Interviewer: The target is a peptidyl-prolyl cis-trans isomerase from Coriobacteriia: MDRANKAGRTAYLRYKGGVLGEEPLDDRSTGDPLAVVIGTMQLPRGVEEAVVGMEVGEARSIEVPPELGYGAYQDKLASWHLKGMVEHGYDLKAGDVVFWTNPDDGRRMPAWVTEETADMVKLDFNHPFAGKTLAYWVELVDLR

The starting design is a 63-residue minibinder: MNEETAKIIAILFLYLYRTSKKKLKKFFKNMTEEERKEVFEELAKILGGDKEKLEKIYRDVKK

Predicted complex (target, then binder):
Amino acid sequence: MDRANKAGRTAYLRYKGGVLGEEPLDDRSTGDPLAVVIGTMQLPRGVEEAVVGMEVGEARSIEVPPELGYGAYQDKLASWHLKGMVEHGYDLKAGDVVFWTNPDDGRRMPAWVTEETADMVKLDFNHPFAGKTLAYWVELVDLR
Amino acid sequence: MNEETAKIIAILFLYLYRTSKKKLKKFFKNMTEEERKEVFEELAKILGGDKEKLEKIYRDVKK
Repeated sequence: MDRANKAGRTAYLRYKGGVLGEEPLDDRSTGDPLAVVIGTMQLPRGVEEAVVGMEVGEARSIEVPPELGYGAYQDKLASWHLKGMVEHGYDLKAGDVVFWTNPDDGRRMPAWVTEETADMVKLDFNHPFAGKTLAYWVELVDLR
Repeated sequence: MNEETAKIIAILFLYLYRTSKKKLKKFFKNMTEEERKEVFEELAKILGGDKEKLEKIYRDVKK
């Protein structure tokens, strides 16, 4: 399929996806199709590449490896923090999600609490799909 | 907050809704009002405009 013929065009899609082997968390498979401009990085690269190769009216199930999804898991994005330095830190347990306020710049970032001790929590700032193979179902409803 | 961060939070939110409503309520309480608004805007997109499901989720976290 000639990718240059589709770049900049608007694809009307239905899709659902998530981690391979798990129930999809990103489900746009019902209702009105989503309008996506090809080449604008609105979807994972592996999904966009599949759309480029599809005919109007086609649906596919695809597996998206991390390099074409949300990237590798990065150990450096998970680190230990003192509970006293985290808002409500002594209430956090492994499995919790928290908005962490970076003391250096005041930015608030979501983090997964993966471990904790009496006085510390391990905060994981990776994308929830980092390092994961994803499974997507995609339908190309129209191309304009 | 930017659209990518809102999408990440919405994914985490739905994961917790599926696995532990207690942890979801804790996360929701940790958000600012602006963050809550942005999360629910993104949830509306993910749920394909299913207003009944979105309202149920909101009621469940406010209990």

Where do they meet?

Designer: The binder's three helices cover a largely strand-built site. The target offers hydrophobic Leu25, Val97, Phe99, Pro110, Trp112 and Pro128, along with charged Asp96 and Arg108. Every structure and outcome here is computed, not measured.

Interviewer: What happens with leucine 16 to lysine and glutamate 35 to leucine in the binder?

Designer: Leu16 rests on target Val97, while Glu35 touches target Phe99 and forms a salt bridge with Arg108. The variant ranks far lower than the start, which stays the running best. No reliable pose emerges. Burying a charge or losing the salt bridge could each be responsible.

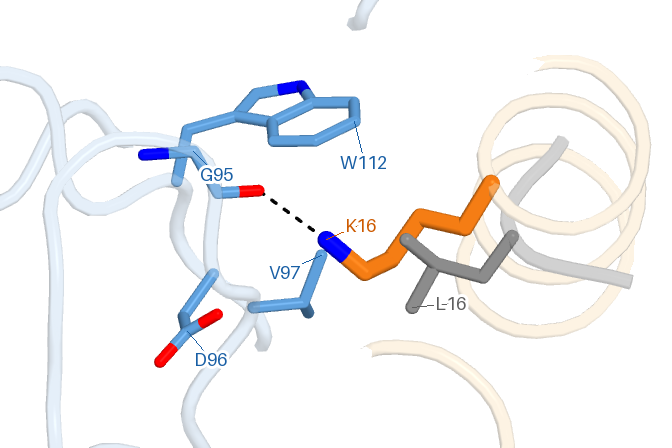
Leucine 16 to lysine is shown near target Val97 and Trp112, with the old side chain gray, the new one orange and target residues blue. Here and below, any dashes link polar atoms that lie close in one sampled model; some don't hold up in repeat predictions, and the text doesn't count them.

Interviewer: And leucine 12 to serine with tyrosine 15 to leucine?

Designer: In the first helix, Leu12 contacts target Val97, Trp112 and Pro128, and Tyr15 contacts target Leu25 and Trp112. The pair is predicted to strengthen binding and is carried forward. Ser12 keeps Val97 and Trp112 and hydrogen-bonds to the latter, Leu15 retains the tyrosine's partners, and binder Leu14 now reaches Leu25. Smaller side chains may let the helix settle closer, though neither mutation can be credited alone.

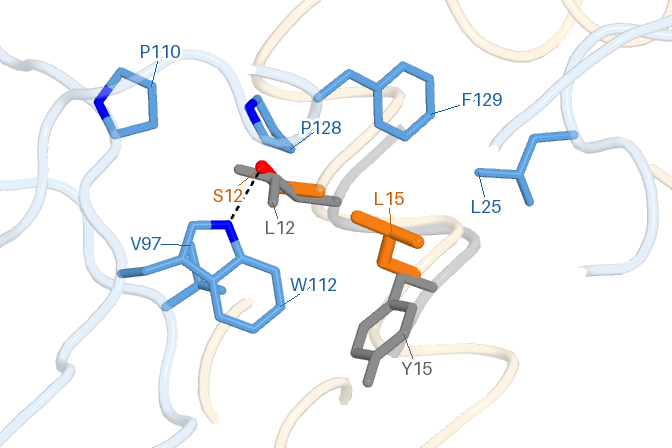
Leucine 12 to serine and tyrosine 15 to leucine appear with target Leu25, Val97 and Trp112.

Interviewer: What about arginine 18 to aspartate and phenylalanine 27 to valine?

Designer: Arg18 pairs with target Glu22, hydrogen-bonds to the Glu23 backbone and touches Leu25. Phe27, in the second helix, lies along target Val97, Val98 and Phe99. This variant scores far below the running best and cannot be placed with confidence. Aspartate may be repelled by the glutamates, and valine may be too small to cover the strand.

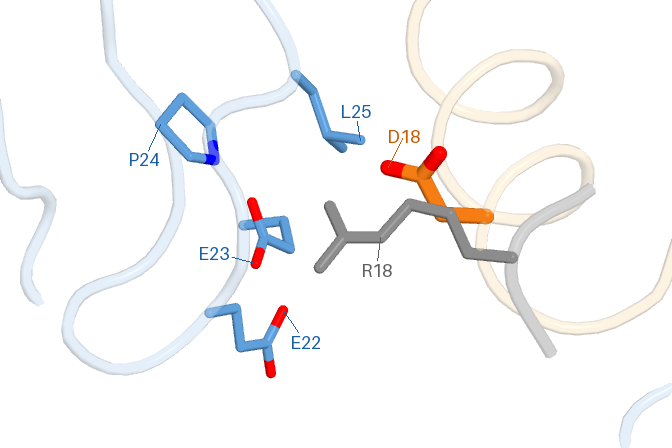
Arginine 18 to aspartate is shown beside target Glu22, Glu23 and Leu25.

Interviewer: How about asparagine 2 to aspartate with isoleucine 46 to alanine?

Designer: Asn2 has no steady partner, and Ile46, in the third helix, only grazes target Leu25 through Arg28. The ranking is essentially unchanged, so neither mutation is kept. Ala46 makes a backbone-to-backbone hydrogen bond with target Asp27, and the isoleucine side chain probably contributes little.

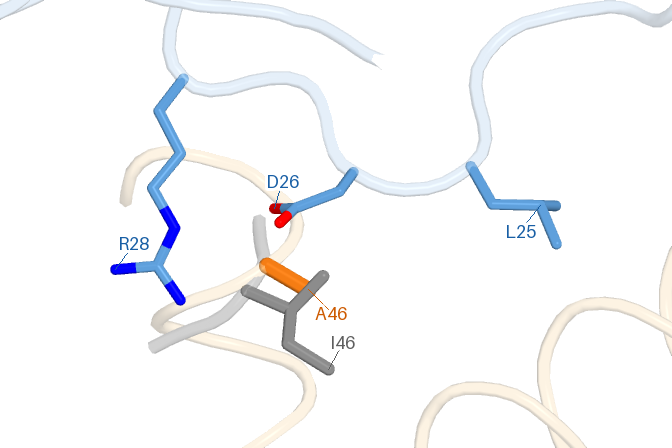
Isoleucine 46 to alanine appears with target Leu25, Asp26 and Arg28.

Interviewer: And leucine 15 to valine with threonine 32 to aspartate?

Designer: Leu15 sits against target Leu25 and Trp112, while the loop residue Thr32 brushes target Arg108. The variant is inferior to the running best by the score. Val15 touches only Trp112, and Asp32 has no stable contact. Valine, one carbon shorter, seems unable to span both partners.

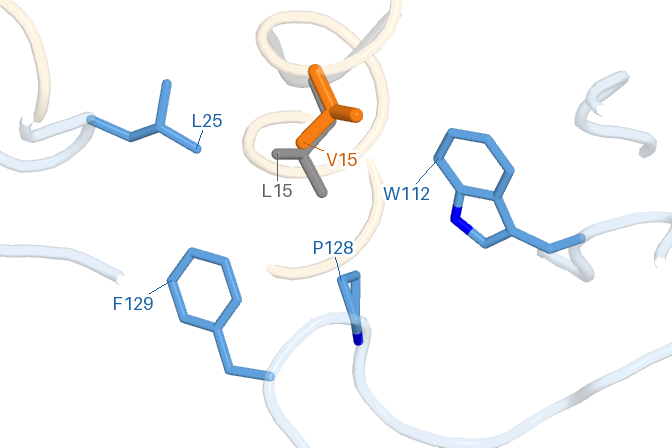
Leucine 15 to valine is shown with target Leu25 and Trp112.

Interviewer: What comes of leucine 14 to phenylalanine and phenylalanine 27 to glutamine?

Designer: Leu14 touches target Leu25, and Phe27 covers target Val97 through Phe99. These mutations are expected to reduce affinity sharply, and no dependable pose remains. Polar glutamine probably suits that hydrophobic strand poorly, although the new ring at binder position 14 could also crowd the interface.

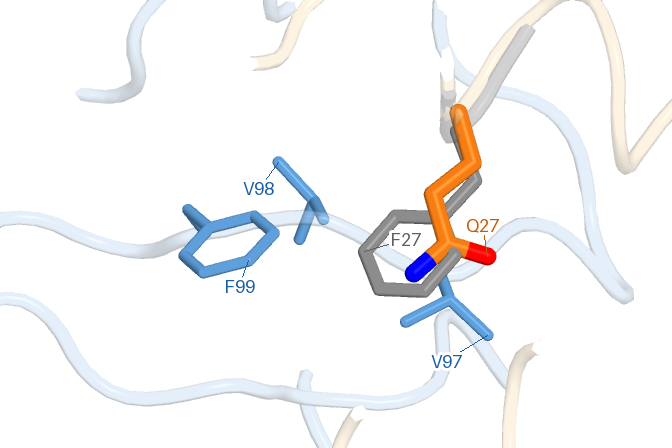
Phenylalanine 27 to glutamine appears beside target Val97, Val98 and Phe99.

Interviewer: What about lysine 23 to arginine and lysine 26 to arginine?

Designer: Both lysines form salt bridges with target Asp96, and they hydrogen-bond to the target backbone at Ala94 and Asp91, respectively. The variant scores about level with the running best and is not kept. Both salt bridges survive, though Arg26 loses the backbone bond. Positive charge may matter more here than which residue supplies it.

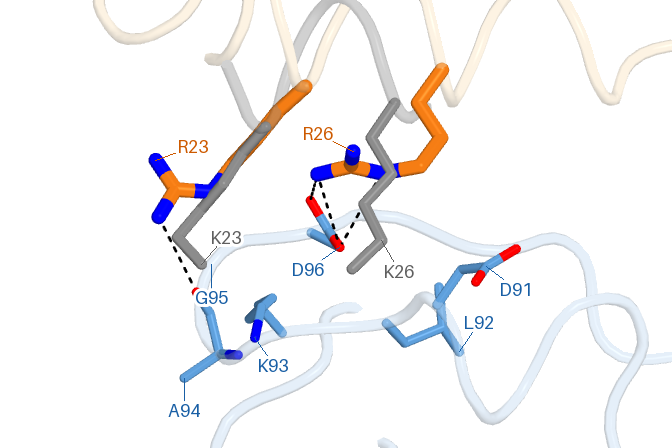
Lysine 23 to arginine and lysine 26 to arginine are shown with target Asp91, Ala94 and Asp96.

Interviewer: And lysine 23 to asparagine with phenylalanine 27 to leucine?

Designer: Lys23 engages target Ala94 through Asp96, and Phe27 the next three target residues. This pair ranks far lower. Asn23 hydrogen-bonds to Asp96 without a salt bridge, Leu27 reaches only Phe99, and binder Lys26 stops packing against Asp96. Lost charge and reduced coverage probably loosen the second helix's hold.

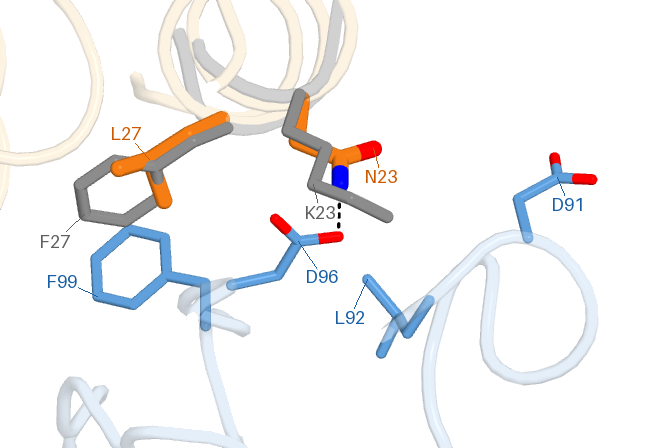
Lysine 23 to asparagine and phenylalanine 27 to leucine appear near target Asp96 and Phe99, with the old binder laid onto the new pose.

Interviewer: How do lysine 23 to tyrosine and lysine 26 to methionine fare?

Designer: These replace the two lysines paired with target Asp96. The variant is predicted to weaken binding greatly, and its placement is uncertain. Since arginines are tolerated, losing both positive charges is a plausible cause.

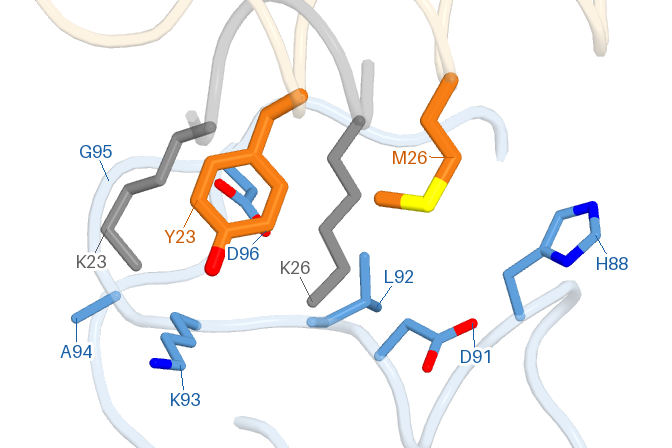
Lysine 23 to tyrosine and lysine 26 to methionine are shown near target Asp91, Ala94 and Asp96.

Interviewer: What about leucine 24 to glycine and glycine 48 to proline?

Designer: Leu24 makes no lasting target contact, and Gly48, in a loop, skims target Asp27. The variant scores below the running best. Pro48 meets target Arg28 and binder Leu15 gains target Pro128, but binder Ile8 loses Pro128 and binder Lys23 loses target Ala94 and Gly95. Glycine may destabilize the second helix, or proline may redirect the loop.

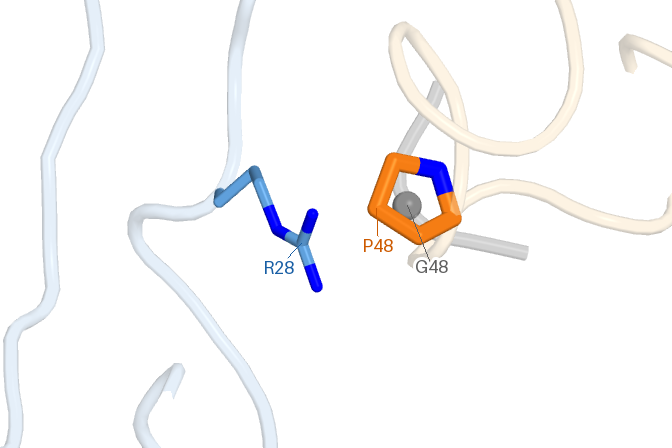
Glycine 48 to proline appears beside target Arg28.

Interviewer: And lysine 45 to glutamate with isoleucine 46 to phenylalanine?

Designer: Both make only glancing contact, Lys45 with target Arg28 and Ile46 with target Leu25 through Arg28. The pair is expected to enhance affinity and joins the running best. Glu45 makes a backbone hydrogen bond with Arg28, Phe46 rests against target Asp26, and binder Ile11 gains Leu25, though binder Phe27 loses target Val98. The larger ring may help seat the third helix, and glutamate may suit the nearby arginine, but their effects are not separated.

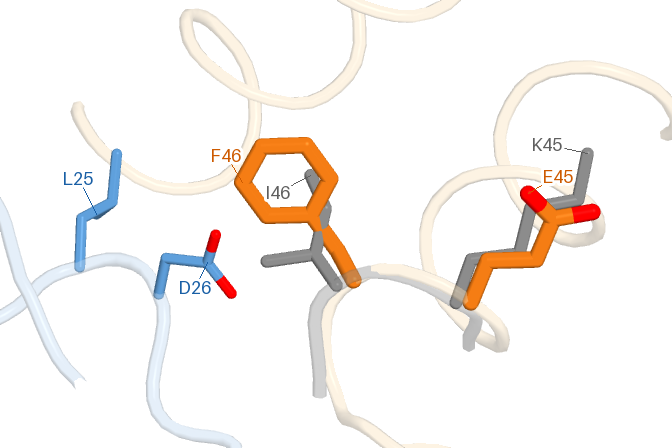
Isoleucine 46 to phenylalanine and lysine 45 to glutamate are shown with target Leu25 and Asp26.

Interviewer: What happens with isoleucine 8 to leucine and leucine 15 to valine?

Designer: Ile8 contacts target Pro110, His127 and Pro128, while Leu15 bridges target Leu25 and Trp112. The variant ranks lower than the new running best. Leu8 keeps those partners, but Val15 again misses Leu25, as now does binder Ile11. The repeated loss points toward valine's shorter reach, without proving it.

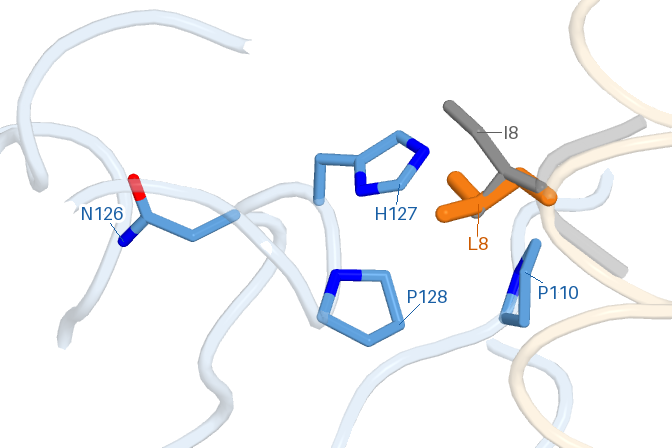
Isoleucine 8 to leucine appears with target Pro110, His127 and Pro128.

Interviewer: And isoleucine 9 to valine with leucine 16 to tyrosine?

Designer: Ile9 lies against target Phe99 and Pro110, and Leu16 against target Val97 and Trp112. By the score this variant is far inferior, with no trustworthy pose. Tyrosine may be too bulky for the space leucine fills, though the valine could contribute.

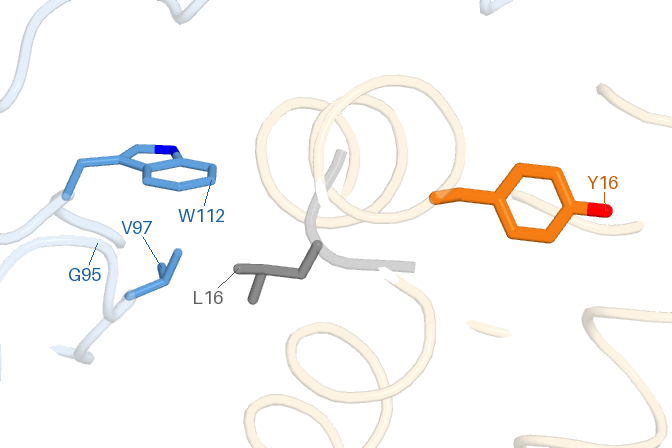
Leucine 16 to tyrosine is shown near target Val97 and Trp112, with the variant laid onto the earlier design's pose.

Interviewer: What about leucine 16 to asparagine and arginine 18 to glutamate?

Designer: Leu16 occupies that same hydrophobic patch, and Arg18 hydrogen-bonds to the target backbone at Glu23 and Pro24. Binding is predicted to weaken greatly, and no confident arrangement emerges. Asparagine probably sacrifices hydrophobic packing, while glutamate cannot replace arginine as a hydrogen-bond donor beside an acidic loop.

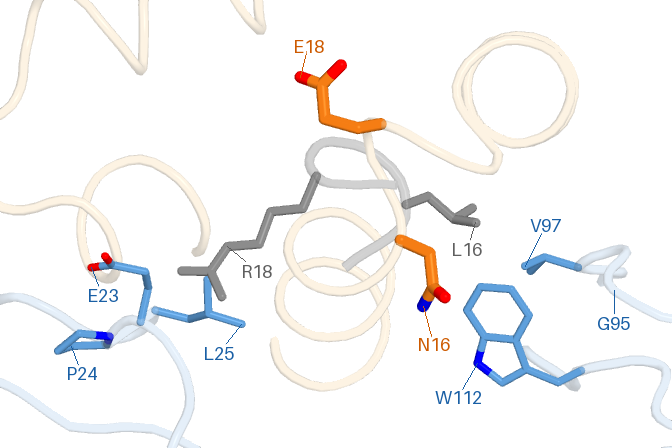
Arginine 18 to glutamate and leucine 16 to asparagine appear with target Glu23, Pro24, Val97 and Trp112.

Interviewer: How about serine 12 to alanine and phenylalanine 27 to tryptophan?

Designer: Ser12 touches target Val97 and hydrogen-bonds to Trp112, while Phe27 contacts target Val97 and Phe99. The variant ranks about the same, so the running best stands. Ala12 keeps only packing against Trp112, and Trp27 retains both partners. Another aromatic ring seems acceptable, and the serine's hydrogen bond may be dispensable, unless the two mutations offset each other.

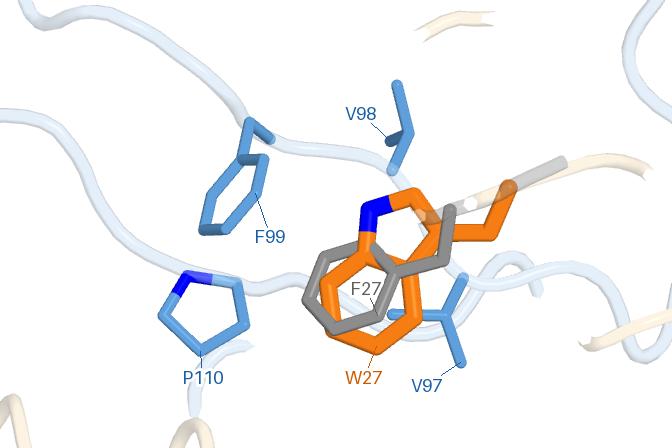
Phenylalanine 27 to tryptophan is shown beside target Val97, Val98 and Phe99.

Interviewer: And asparagine 2 to aspartate with isoleucine 9 to threonine?

Designer: Asn2 now grazes target Arg107, and Ile9 contacts target Phe99 and Pro110. This variant scores above the running best, and both mutations are kept. Asp2 still only grazes Arg107, and Thr9 keeps just Phe99. Binder Met1 gains Phe99, and binder Phe27 regains target Val98. The binder may settle differently, but these contacts do not clearly explain the gain.

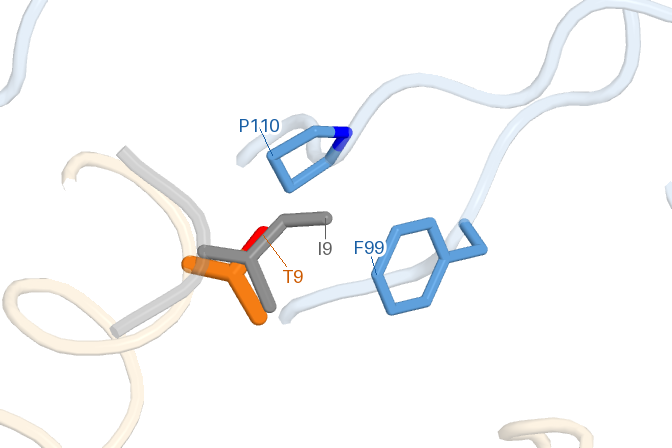
Isoleucine 9 to threonine appears with target Phe99 and Pro110.

Interviewer: Which design ranks highest overall?

Designer: That one, which ranks far higher than the start and has a confidently predicted interface: MDEETAKITAISFLLLYRTSKKKLKKFFKNMTEEERKEVFEELAEFLGGDKEKLEKIYRDVKK

It carries Asp2, Thr9, Ser12, Leu15, Glu45 and Phe46.

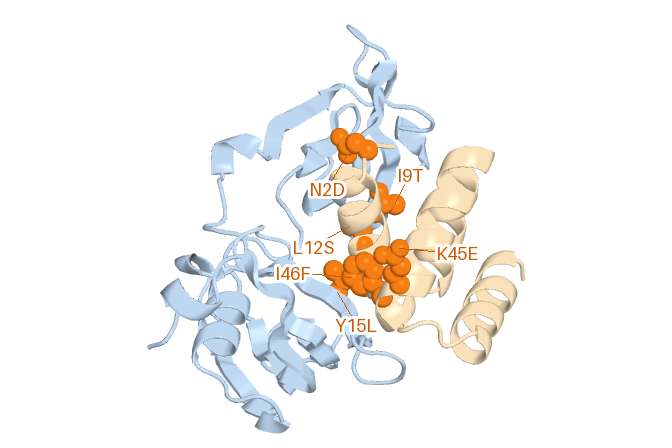
The whole final complex is shown with the target pale blue, the binder pale orange and side chains that differ from the start as orange spheres.

Interviewer: What does this target want from a binder?

Designer: The mutations come in pairs, so single-position lessons are inferences. In the binder's first helix, the predictions favor a small residue at 12 and leucines at 15 and 16 over target Leu25, Val97 and Trp112. Binder Ile8 and Ile11 cover target Pro128, Thr9 meets target Phe99, and Arg18 donates hydrogen bonds to the target's acidic loop. In the second helix, they favor positive charges at 23 and 26 for target Asp96, and an aromatic ring at 27 over target Val97 and Phe99. In the third, they favor keeping Glu35 against target Arg108, with Glu45 and Phe46 beside target Asp26 through Arg28. They argue against shortening binder position 15 to valine, putting polar or bulky residues at 16, making 18 acidic, neutralizing 23 and 26, or removing the ring at 27.